User: The target is a ribosomal protein/NADH dehydrogenase domain-containing protein from Glomeromycetes, possibly just one domain of it.

Target sequence: MSKNIVKKIPISNLSRKIIDLRTGLGAVKLKPVVKKISLVYSVKNDNAGARYFKKENLPRIIYNNPGLPIEVSVLKEKGVKPTLTIEFDNSKDEIIDLTKKMSEDICIEFIQITDAKPAILI

Starting nanobody, numbered sequentially along the chain: EVQLAESGGGLVEPGGSLRLSCAASGRISRILSMGWGRQAPGKQRELVATISSNGRTRYVDSVKGRFTISRDNAKNTVYLQMNSLKPEDTAVYYCNALYYDSNGGFDSSWGQGTQVTVSS

Folding the sequences together gives this model.
């Protein structure tokens, strides 16, 4: 029998990915008044902070807030201001200007503006 | 476990000043942000001032120009200099920290609070 029939994803790698989603920066529960999140940036600008926020922090937000509408628009034009918009049920939208912010600072500001709490890990 | 030790609250006349301090200790690998929230009786807690690990500060409009947040990175300590105090600043002030713990997990902690009373 061929030795290449069985390939398995190591259990430790899958467990590590789940732990990261539950415990890393962005692993938060949002209050019900938060109705939608929208991220906009362009690949033609130096938007490393916005790009790393999408790659590293946003997956944790998604994982811990199932059903929350999250839209990402990655554009190709120069001069696009990178923004993170938070829509609230009964109040004014909040818009975070991401210009020259690192992904960590973006996520910290998001947590502060939404008054989000760390996800409980049991 | 992370502990936040607050001090500096008290009774002060309108126009006076107070300086709050808060030291974070415990199983912390890295502080991401420290700050202060406040809660007056019958009101929701509001974030007042924050400072991130890179020195970026944020204030609510009601305290801009009167309050100054600063931090001693070597001591994991944050300070809030409160000048030109008004009766509407009366509240319990809570220290806040966002951090990675020693296991690399993200968490946040709030202190027990310190009373600030601005009254004649």
């Amino acid at each position: 029998m061929s030795k290449n029939i069985v390939k398995k994803i190591p259990i430790s790698n899958l467990s590590r990915k789940i732990i990261d989603l539950r415990t890393g920066l962005g692993a938060v529960k949002l209050k019900p008044v938060v109705k939608k999140i929208s991220l906009v940036y362009s690949v033609k600008n130096d938007n490393a902070g916005a790009r790393y926020f999408k790659k590293e922090n946003l997956p944790r937000i998604i994982y811990n807030n199932p059903g929350l509408p999250i839209e990402v628009s990655v554009l190709k034009e120069k001069g696009v201001k990178p923004t993170l918009t938070i829509e609230f049920d009964n109040s004014k939208d909040e818009i975070i200007d991401l210009t020259k912010k690192m992904s960590e600072d973006i996520c910290i500001e998001f947590i502060q503006i939404t008054d989000a709490k760390p996800a409980i890990l049991i | 476990e992370v502990q936040l030790a607050e001090s500096g609250g008290g009774l002060v006349e309108p126009g006076g000043s107070l300086r709050l301090s808060c030291a974070a200790s415990g199983r912390i690998s890295r502080i991401l942000s420290m700050g202060w929230g406040r809660q007056a009786p019958g009101k929701q807690r509001e974030l007042v001032a924050t400072i991130s690990s890179n020195g970026r500060t944020r204030y609510v409009d009601s305290v801009k120009g009167r309050f100054t947040i600063s931090r001693d990175n070597a001591k994991n300590t944050v300070y809030l200099q409160m000048n030109s105090l008004k009766p509407e600043d009366t509240a319990v002030y809570y220290c806040n920290a966002l951090y990675y713990d020693s296991n690399g997990g993200f968490d946040s902690s709030w202190g027990q609070g310190t009373q600030v009373t601005v009254s004649s």

Expert: Every structure and outcome here comes from computation, so the rankings reflect predictions and not measured binding.

User: What happens if the nanobody gets R56E in CDR2 and F106H in CDR3?

Expert: Predicted affinity is lower, so the starting design remains the template. Binder Phe106 rests against the target's Gly24, Leu25, Val28, Ile111 and Pro118. Histidine hydrogen-bonds to the backbone there but loses the last three, suggesting it is too small and polar for this hydrophobic patch. At binder position 56, arginine's like charge near target Lys101 gives way to glutamate's like charge near target Glu109. Either swap could contribute.

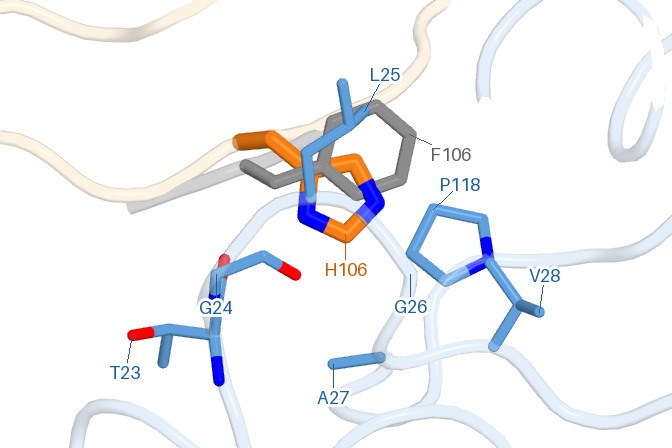
F106H beside the target's Thr23 to Val28 and Pro118, with the old side chain gray, the new one orange and target residues blue. Here and below, any dashes link polar atoms that lie close in one sampled model; the text goes by what most predictions agree on, which may be fewer bonds.

User: How about S33A in CDR1 with F106W?

Expert: This pair has higher predicted affinity and becomes the template. Binder Trp106 keeps phenylalanine's hydrophobic partners, adds target Ala27 and Lys117, and hydrogen-bonds to the backbone of Gly24 and Ala27. A broad ring with an NH donor plausibly suits a patch edged by exposed backbone. Binder Ala33 gives up serine's hydrogen bond to target Gln112 and only grazes the surface. Tryptophan looks the likelier contributor, though it isn't isolated.

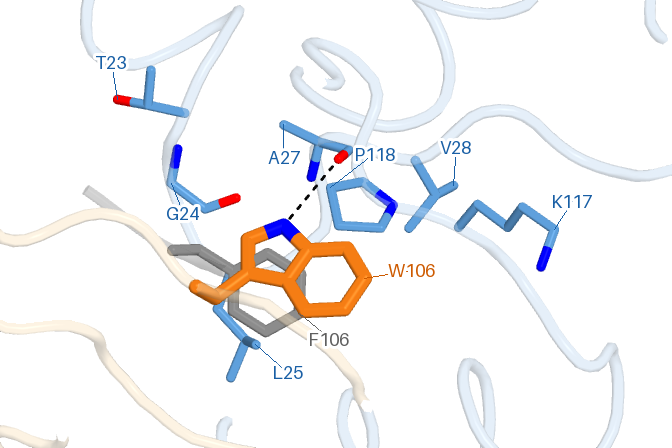
F106W with target Thr23, Gly24, Leu25, Ala27, Val28, Lys117 and Pro118.

User: And R30Y in CDR1 plus L98F in CDR3?

Expert: Predicted affinity is much lower, and the mutant has no reliable docked position. In the template, which stays, binder Arg30 forms a salt bridge with target Glu104, and binder Leu98 sits against Ile108 and Ile111 on the same helix. Tyrosine cannot supply the charge, and phenylalanine may crowd the helix, but neither explanation can be checked without a pose.

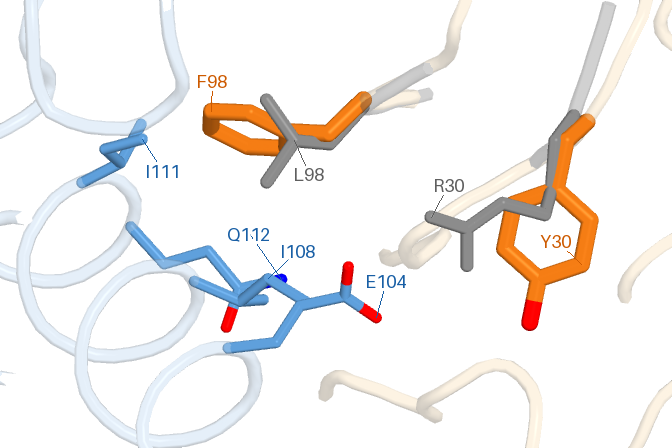
L98F and R30Y laid onto the template's pose, near target Glu104, Ile108, Ile111 and Gln112.

User: What does R30N do together with R58Y in CDR2 and Y100W in CDR3?

Expert: The mutant falls far below the template in predicted affinity and is dropped. Binder Asn30 makes no lasting contact, and Tyr58 keeps target Ile113 but loses Glu109. The salt bridges to target Glu104 and Glu109 are therefore both gone. Binder Trp100 leans on target Leu25, which tyrosine only brushed, but that apparently cannot compensate.

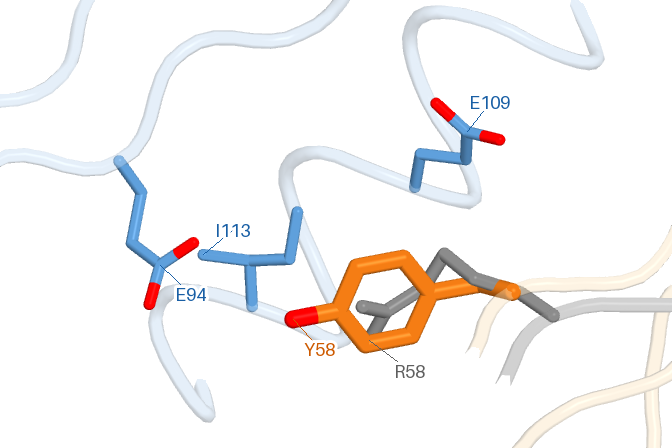
R58Y with target Glu94, Glu109 and Ile113.

User: What about N54E in CDR2 combined with L98F?

Expert: Predicted affinity is far lower, with no trustworthy pose, so the template stands. Binder Asn54 hydrogen-bonds to target Asp105, which a glutamate would probably repel. Phe98 again replaces the leucine facing target Ile108 and Ile111. Both mutants carrying it lose their pose, which casts suspicion on its bulk, though each has another swap.

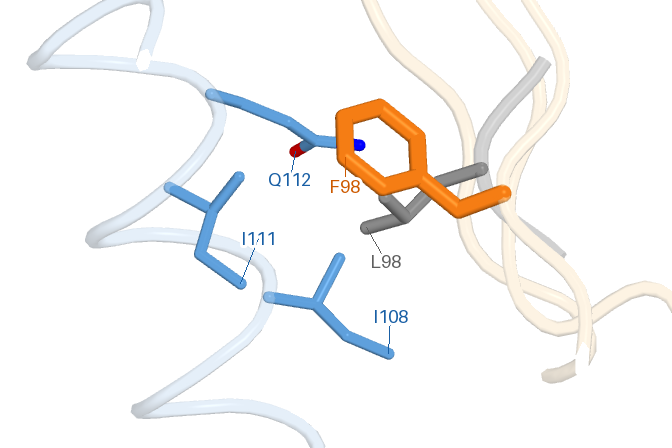
L98F beside target Ile108, Ile111 and Gln112.

User: Suppose CDR2 takes R56Y and R58N.

Expert: That gives much lower predicted affinity and no dependable placement, and neither swap is kept. In the template, binder Arg56 lies against target Lys101, while Arg58 touches Ile113 and forms the salt bridge with Glu109. Removing both positive charges may weaken the attraction to this acidic helix.

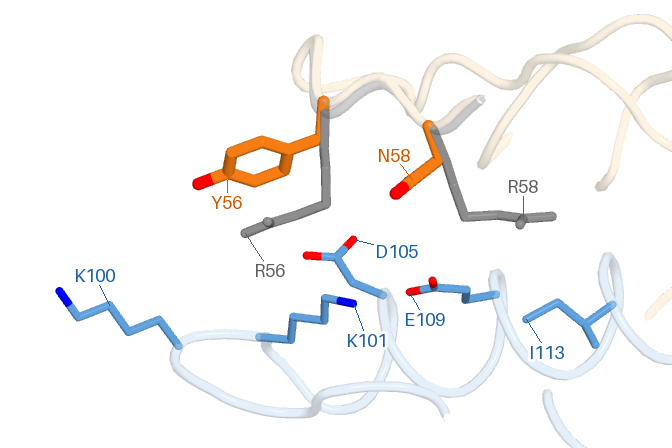
R56Y and R58N laid onto the template's pose, near target Lys100, Lys101, Asp105, Glu109 and Ile113.

User: How does R58H with W106A fare?

Expert: Its predicted affinity is far lower, leaving the template in place. Binder Ala106 merely skims target Lys117 and Pro118, giving up tryptophan's extensive packing and backbone hydrogen bonds. The nanobody shifts: its His58 meets target Lys101 and Asp105 instead of Glu109, and its Arg30 loses target Glu104. This suggests an anchor has gone, although both swaps could play a part.

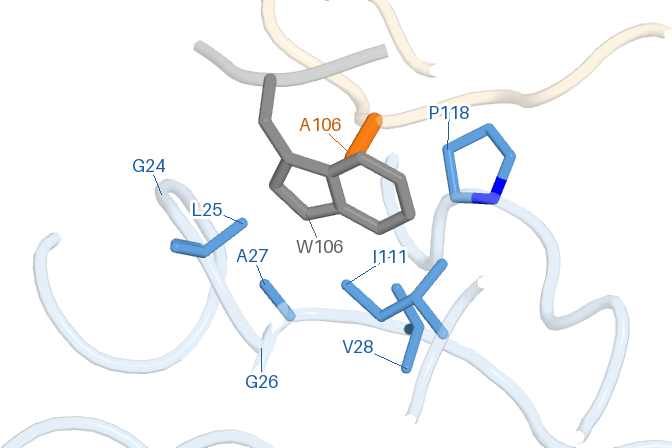
W106A with the target's Gly24 to Val28, Ile111 and Pro118.

User: What if the swaps are R30K, R58K and W106S?

Expert: Predicted affinity is again much lower, and no convincing pose emerges. The template is unchanged. The binder's lysines preserve the charges that paired with target Glu104 and Glu109, though with different reach and geometry. Serine is far too small to cover the patch around target Leu25, Val28 and Ile111, making it my main suspect.

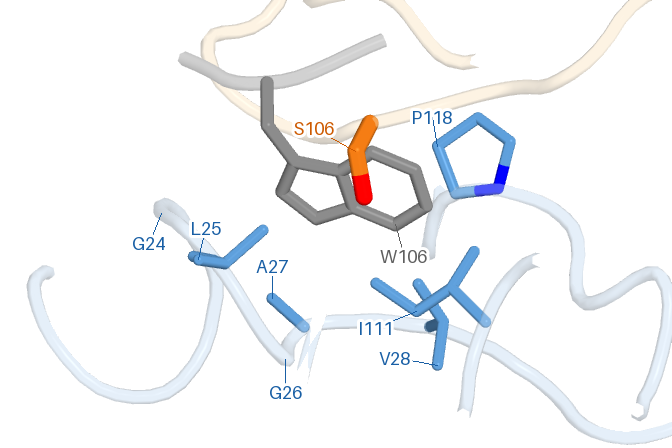
W106S with the target's Gly24 to Val28, Ile111 and Pro118.

User: And Y100S on its own?

Expert: Predicted affinity comes out lower, so the binder keeps Tyr100. That tyrosine only brushes target Leu25 and Glu104, and serine holds no stable contact. Binder Arg45 even gains a salt bridge with target Asp115. The contacts don't readily explain the loss; perhaps the ring helps shape CDR3.

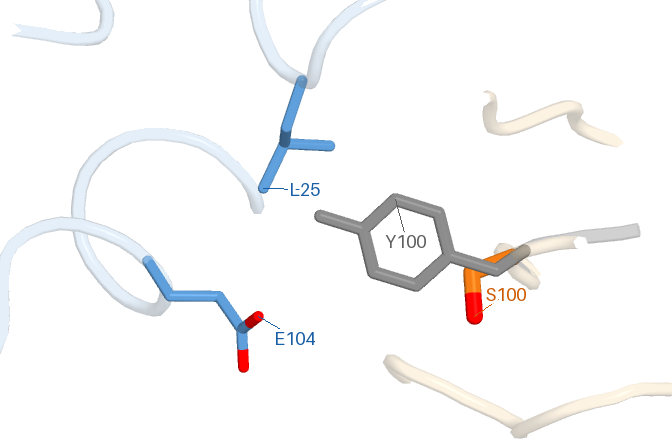
Y100S near target Leu25 and Glu104.

User: What does N54S do?

Expert: Predicted affinity is higher, and this mutant becomes the template. Binder Ser54 hydrogen-bonds to target Asp105, as asparagine did. Around it, binder Ser52 also bonds to Asp105, Arg56 bonds to the backbone of target Lys100, and Ala33 settles against target Ile108. The shorter side chain may let CDR2 sit closer to the helix.

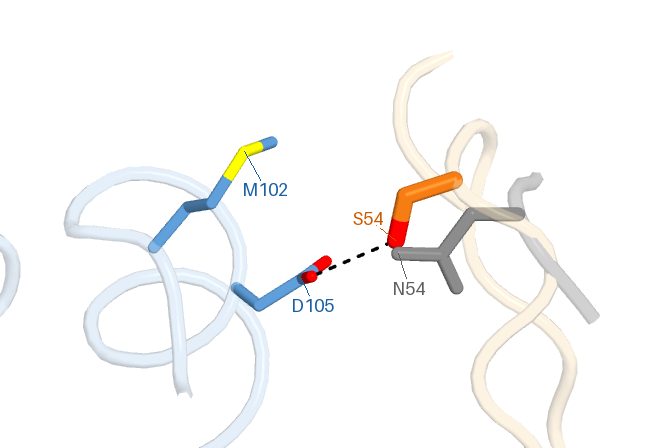
N54S with target Met102 and Asp105.

User: How about W106Y alone?

Expert: Predicted affinity is much lower, so tryptophan stays. Binder Tyr106 still touches target Leu25, Ala27, Val28, Ile111 and Pro118 and bonds to Ala27's backbone, but it loses Lys117 and the hydrogen bonds to Thr23 and Gly24. Elsewhere, binder Leu32, Ala33 and Arg56 lose their hold on target Leu25, Ile108 and Asp105, respectively. This swap is isolated, so the position clearly matters, probably through tryptophan's size and shape.

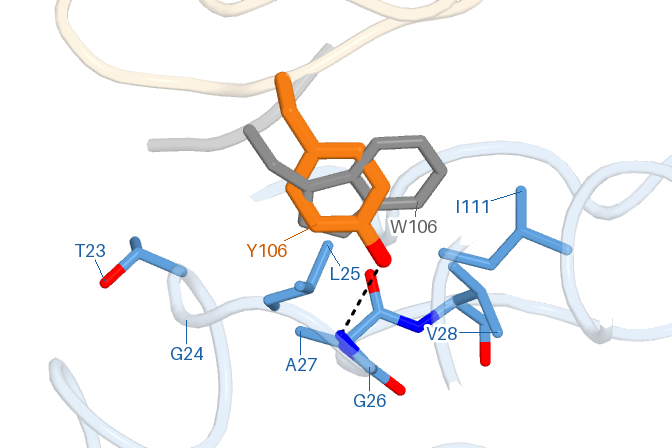
W106Y with the target's Thr23 to Val28 and Ile111.

User: What comes of S52F in CDR2, with L98V and S108L in CDR3?

Expert: Together they give higher predicted affinity and form the new template. Binder Phe52 trades serine's hydrogen bond for packing across target Asp105, Ile108 and Glu109. Binder Val98 touches target Ile108 where leucine touched Ile111, and binder Leu108 reaches Ile111 and Asp115 where serine had no regular partner. The binder's Thr50 and Asn96 gain hydrogen bonds to target Gln112, although Ser54 loses its bond to Asp105. Fuller hydrophobic coverage of the helix is a plausible cause, but no single swap can take the credit.

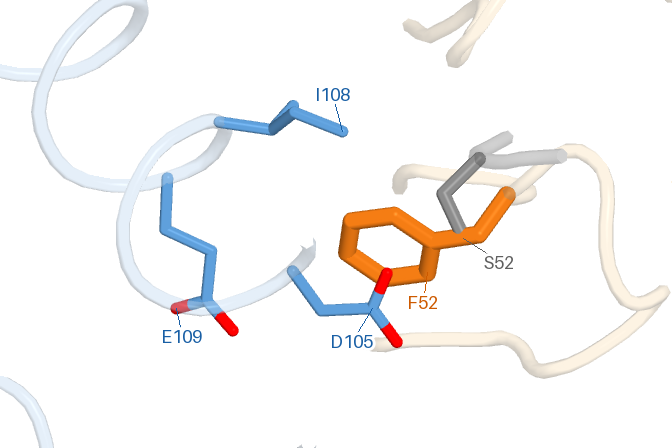
S52F with target Asp105, Ile108 and Glu109.

User: And R58Q?

Expert: Predicted affinity is about the same, and the template keeps arginine. Binder Gln58 replaces the salt bridge to target Glu109 with a hydrogen bond and also touches Lys101. In this setting a neutral polar partner seems sufficient, which cautions against blaming the earlier losses simply on the missing charge at position 58.

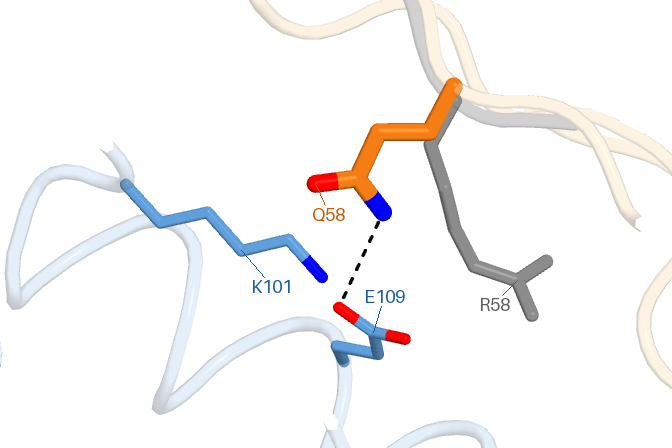
R58Q with target Lys101 and Glu109.

User: What about L32T in CDR1, with V98R and N103H in CDR3?

Expert: Predicted affinity is far lower and the docking becomes uncertain, so none is carried forward. In the template, binder Leu32 contacts target Leu25, Val98 contacts target Ile108, and Asn103 just grazes target Ile122. Threonine offers less hydrophobic surface, and arginine would push a long, charged chain into a nonpolar contact. Both are plausible causes, neither isolated.

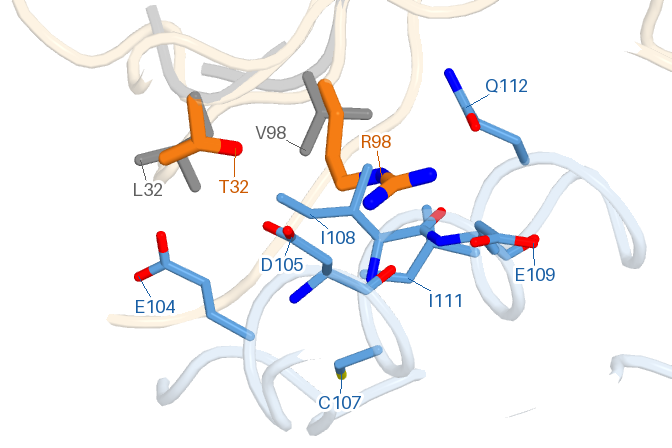
L32T and V98R laid onto the template's pose, with target Glu104, Asp105, Cys107, Ile108, Glu109, Ile111 and Gln112.

User: How do N103M and G105Y in CDR3 compare?

Expert: They leave predicted affinity essentially unchanged, and the template stays. Both original binder residues lightly touch target Ile122. Met103 finds no lasting partner, while Tyr105 lies against target Thr23 and Ile122. The added contact brings no net gain, perhaps because it sits at the edge of the interface.

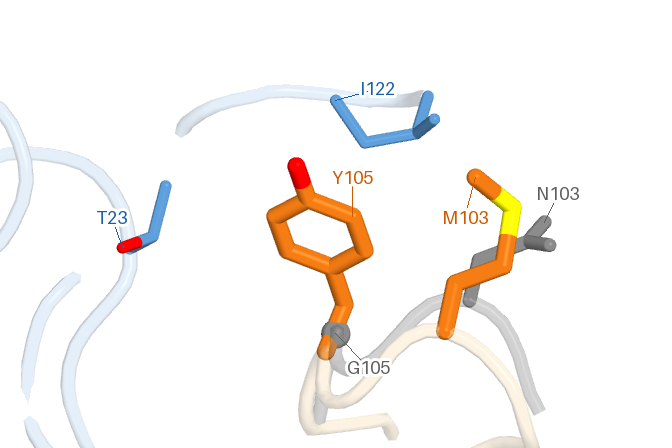
G105Y and N103M near target Thr23 and Ile122.

User: What happens with A33S, F52R and W106F?

Expert: Much lower predicted affinity rules this mutant out. Binder Ser33 hydrogen-bonds to target Gln112 instead of packing against Ile108. Binder Arg52 forms salt bridges with target Glu104 and Asp105 but leaves Glu109. Binder Phe106 loses target Leu25, Lys117 and the hydrogen bond to Gly24's backbone. The new polar contacts apparently cannot make up for what is lost.

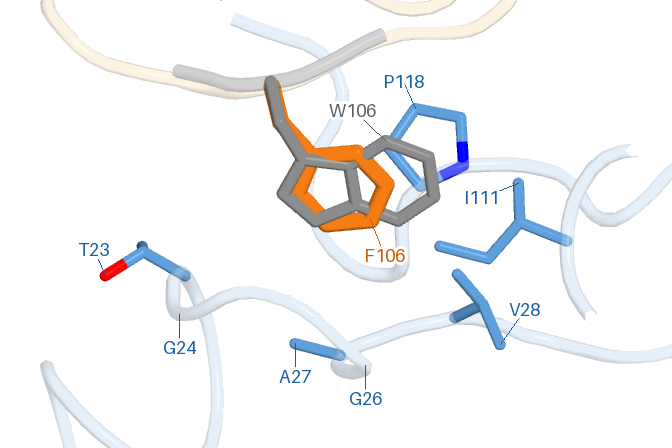
W106F with target Thr23, Gly24, Gly26, Ala27, Val28, Ile111 and Pro118.

User: And F52R by itself?

Expert: Predicted affinity is lower, so Phe52 remains. Binder Arg52 forms a salt bridge with target Glu109, but it loses Ile108 and approaches the like charge of Lys101. Binder Arg56 also loses its salt bridge to target Asp105. Despite the acidic neighbours, this spot seems to prefer a flat hydrophobic ring. The drop is smaller than with A33S and W106F included, suggesting those reversions add a cost.

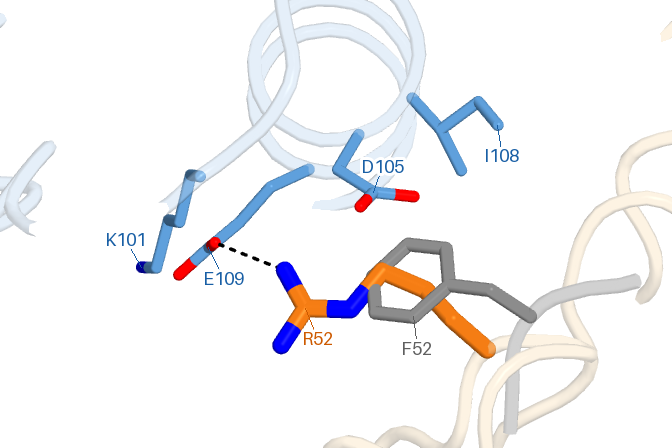
F52R with target Lys101, Asp105, Ile108 and Glu109.

User: What about A33H with R56G?

Expert: Predicted affinity is much lower, with no credible pose, and the template holds. Binder Ala33 fits against target Ile108, where histidine may be too bulky. Glycine removes binder Arg56's salt bridge to target Asp105 and could loosen CDR2. Their effects can't be separated.

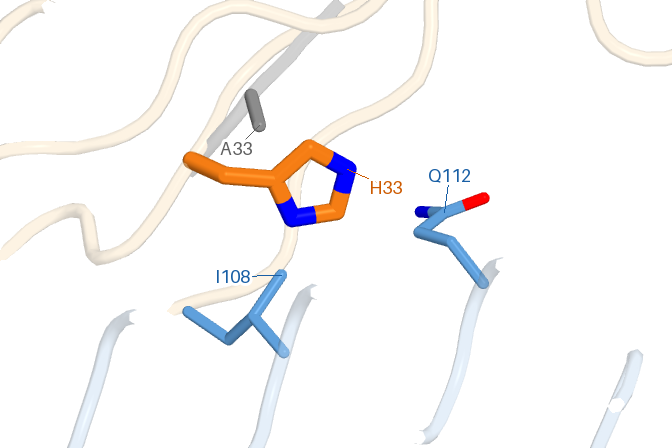
A33H near target Ile108 and Gln112.

User: Which design comes out best?

Expert: The template carrying S33A, S52F, N54S, L98V, F106W and S108L. Its predicted affinity is far higher than the starting nanobody's, and its interface is modelled with confidence.

Final sequence: EVQLAESGGGLVEPGGSLRLSCAASGRISRILAMGWGRQAPGKQRELVATIFSSGRTRYVDSVKGRFTISRDNAKNTVYLQMNSLKPEDTAVYYCNAVYYDSNGGWDLSWGQGTQVTVSS

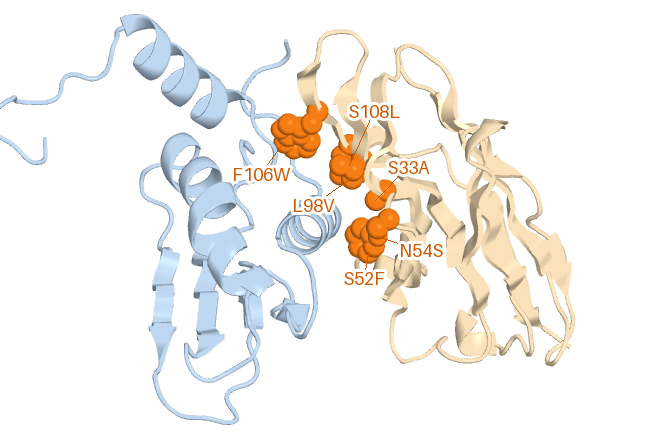
The whole final complex, with the target pale blue, the binder pale orange and side chains that differ from the start as orange spheres.

User: So what does this target want from a binder?

Expert: The predictions favor tryptophan at binder position 106, covering target Leu25, Val28, Ile111, Lys117 and Pro118 and bonding to Gly24's backbone. Binder Leu32 adds contact with target Leu25.

Along the target helix, they favor hydrophobic side chains of fitting size: binder Ala33, Phe52 and Val98 around target Ile108, and binder Leu108 against target Ile111. Of these, only Phe52 is tested alone. Polar partners surround them, with binder Thr50 and Asn96 bonding to target Gln112, Arg56 pairing with Asp105, arginine or glutamine at 58 meeting Glu109, and framework Arg45 and Trp110 engaging Asp115. Serine is preferred over asparagine at binder position 54, and tyrosine over serine at 100.

The predictions argue against smaller residues at binder position 106, even tyrosine, and against arginine at 52. Less certainly, because the swaps come in combinations, they disfavor bulky residues at 33 and 98, acidic residues in CDR2, and giving up Arg30 or Arg56.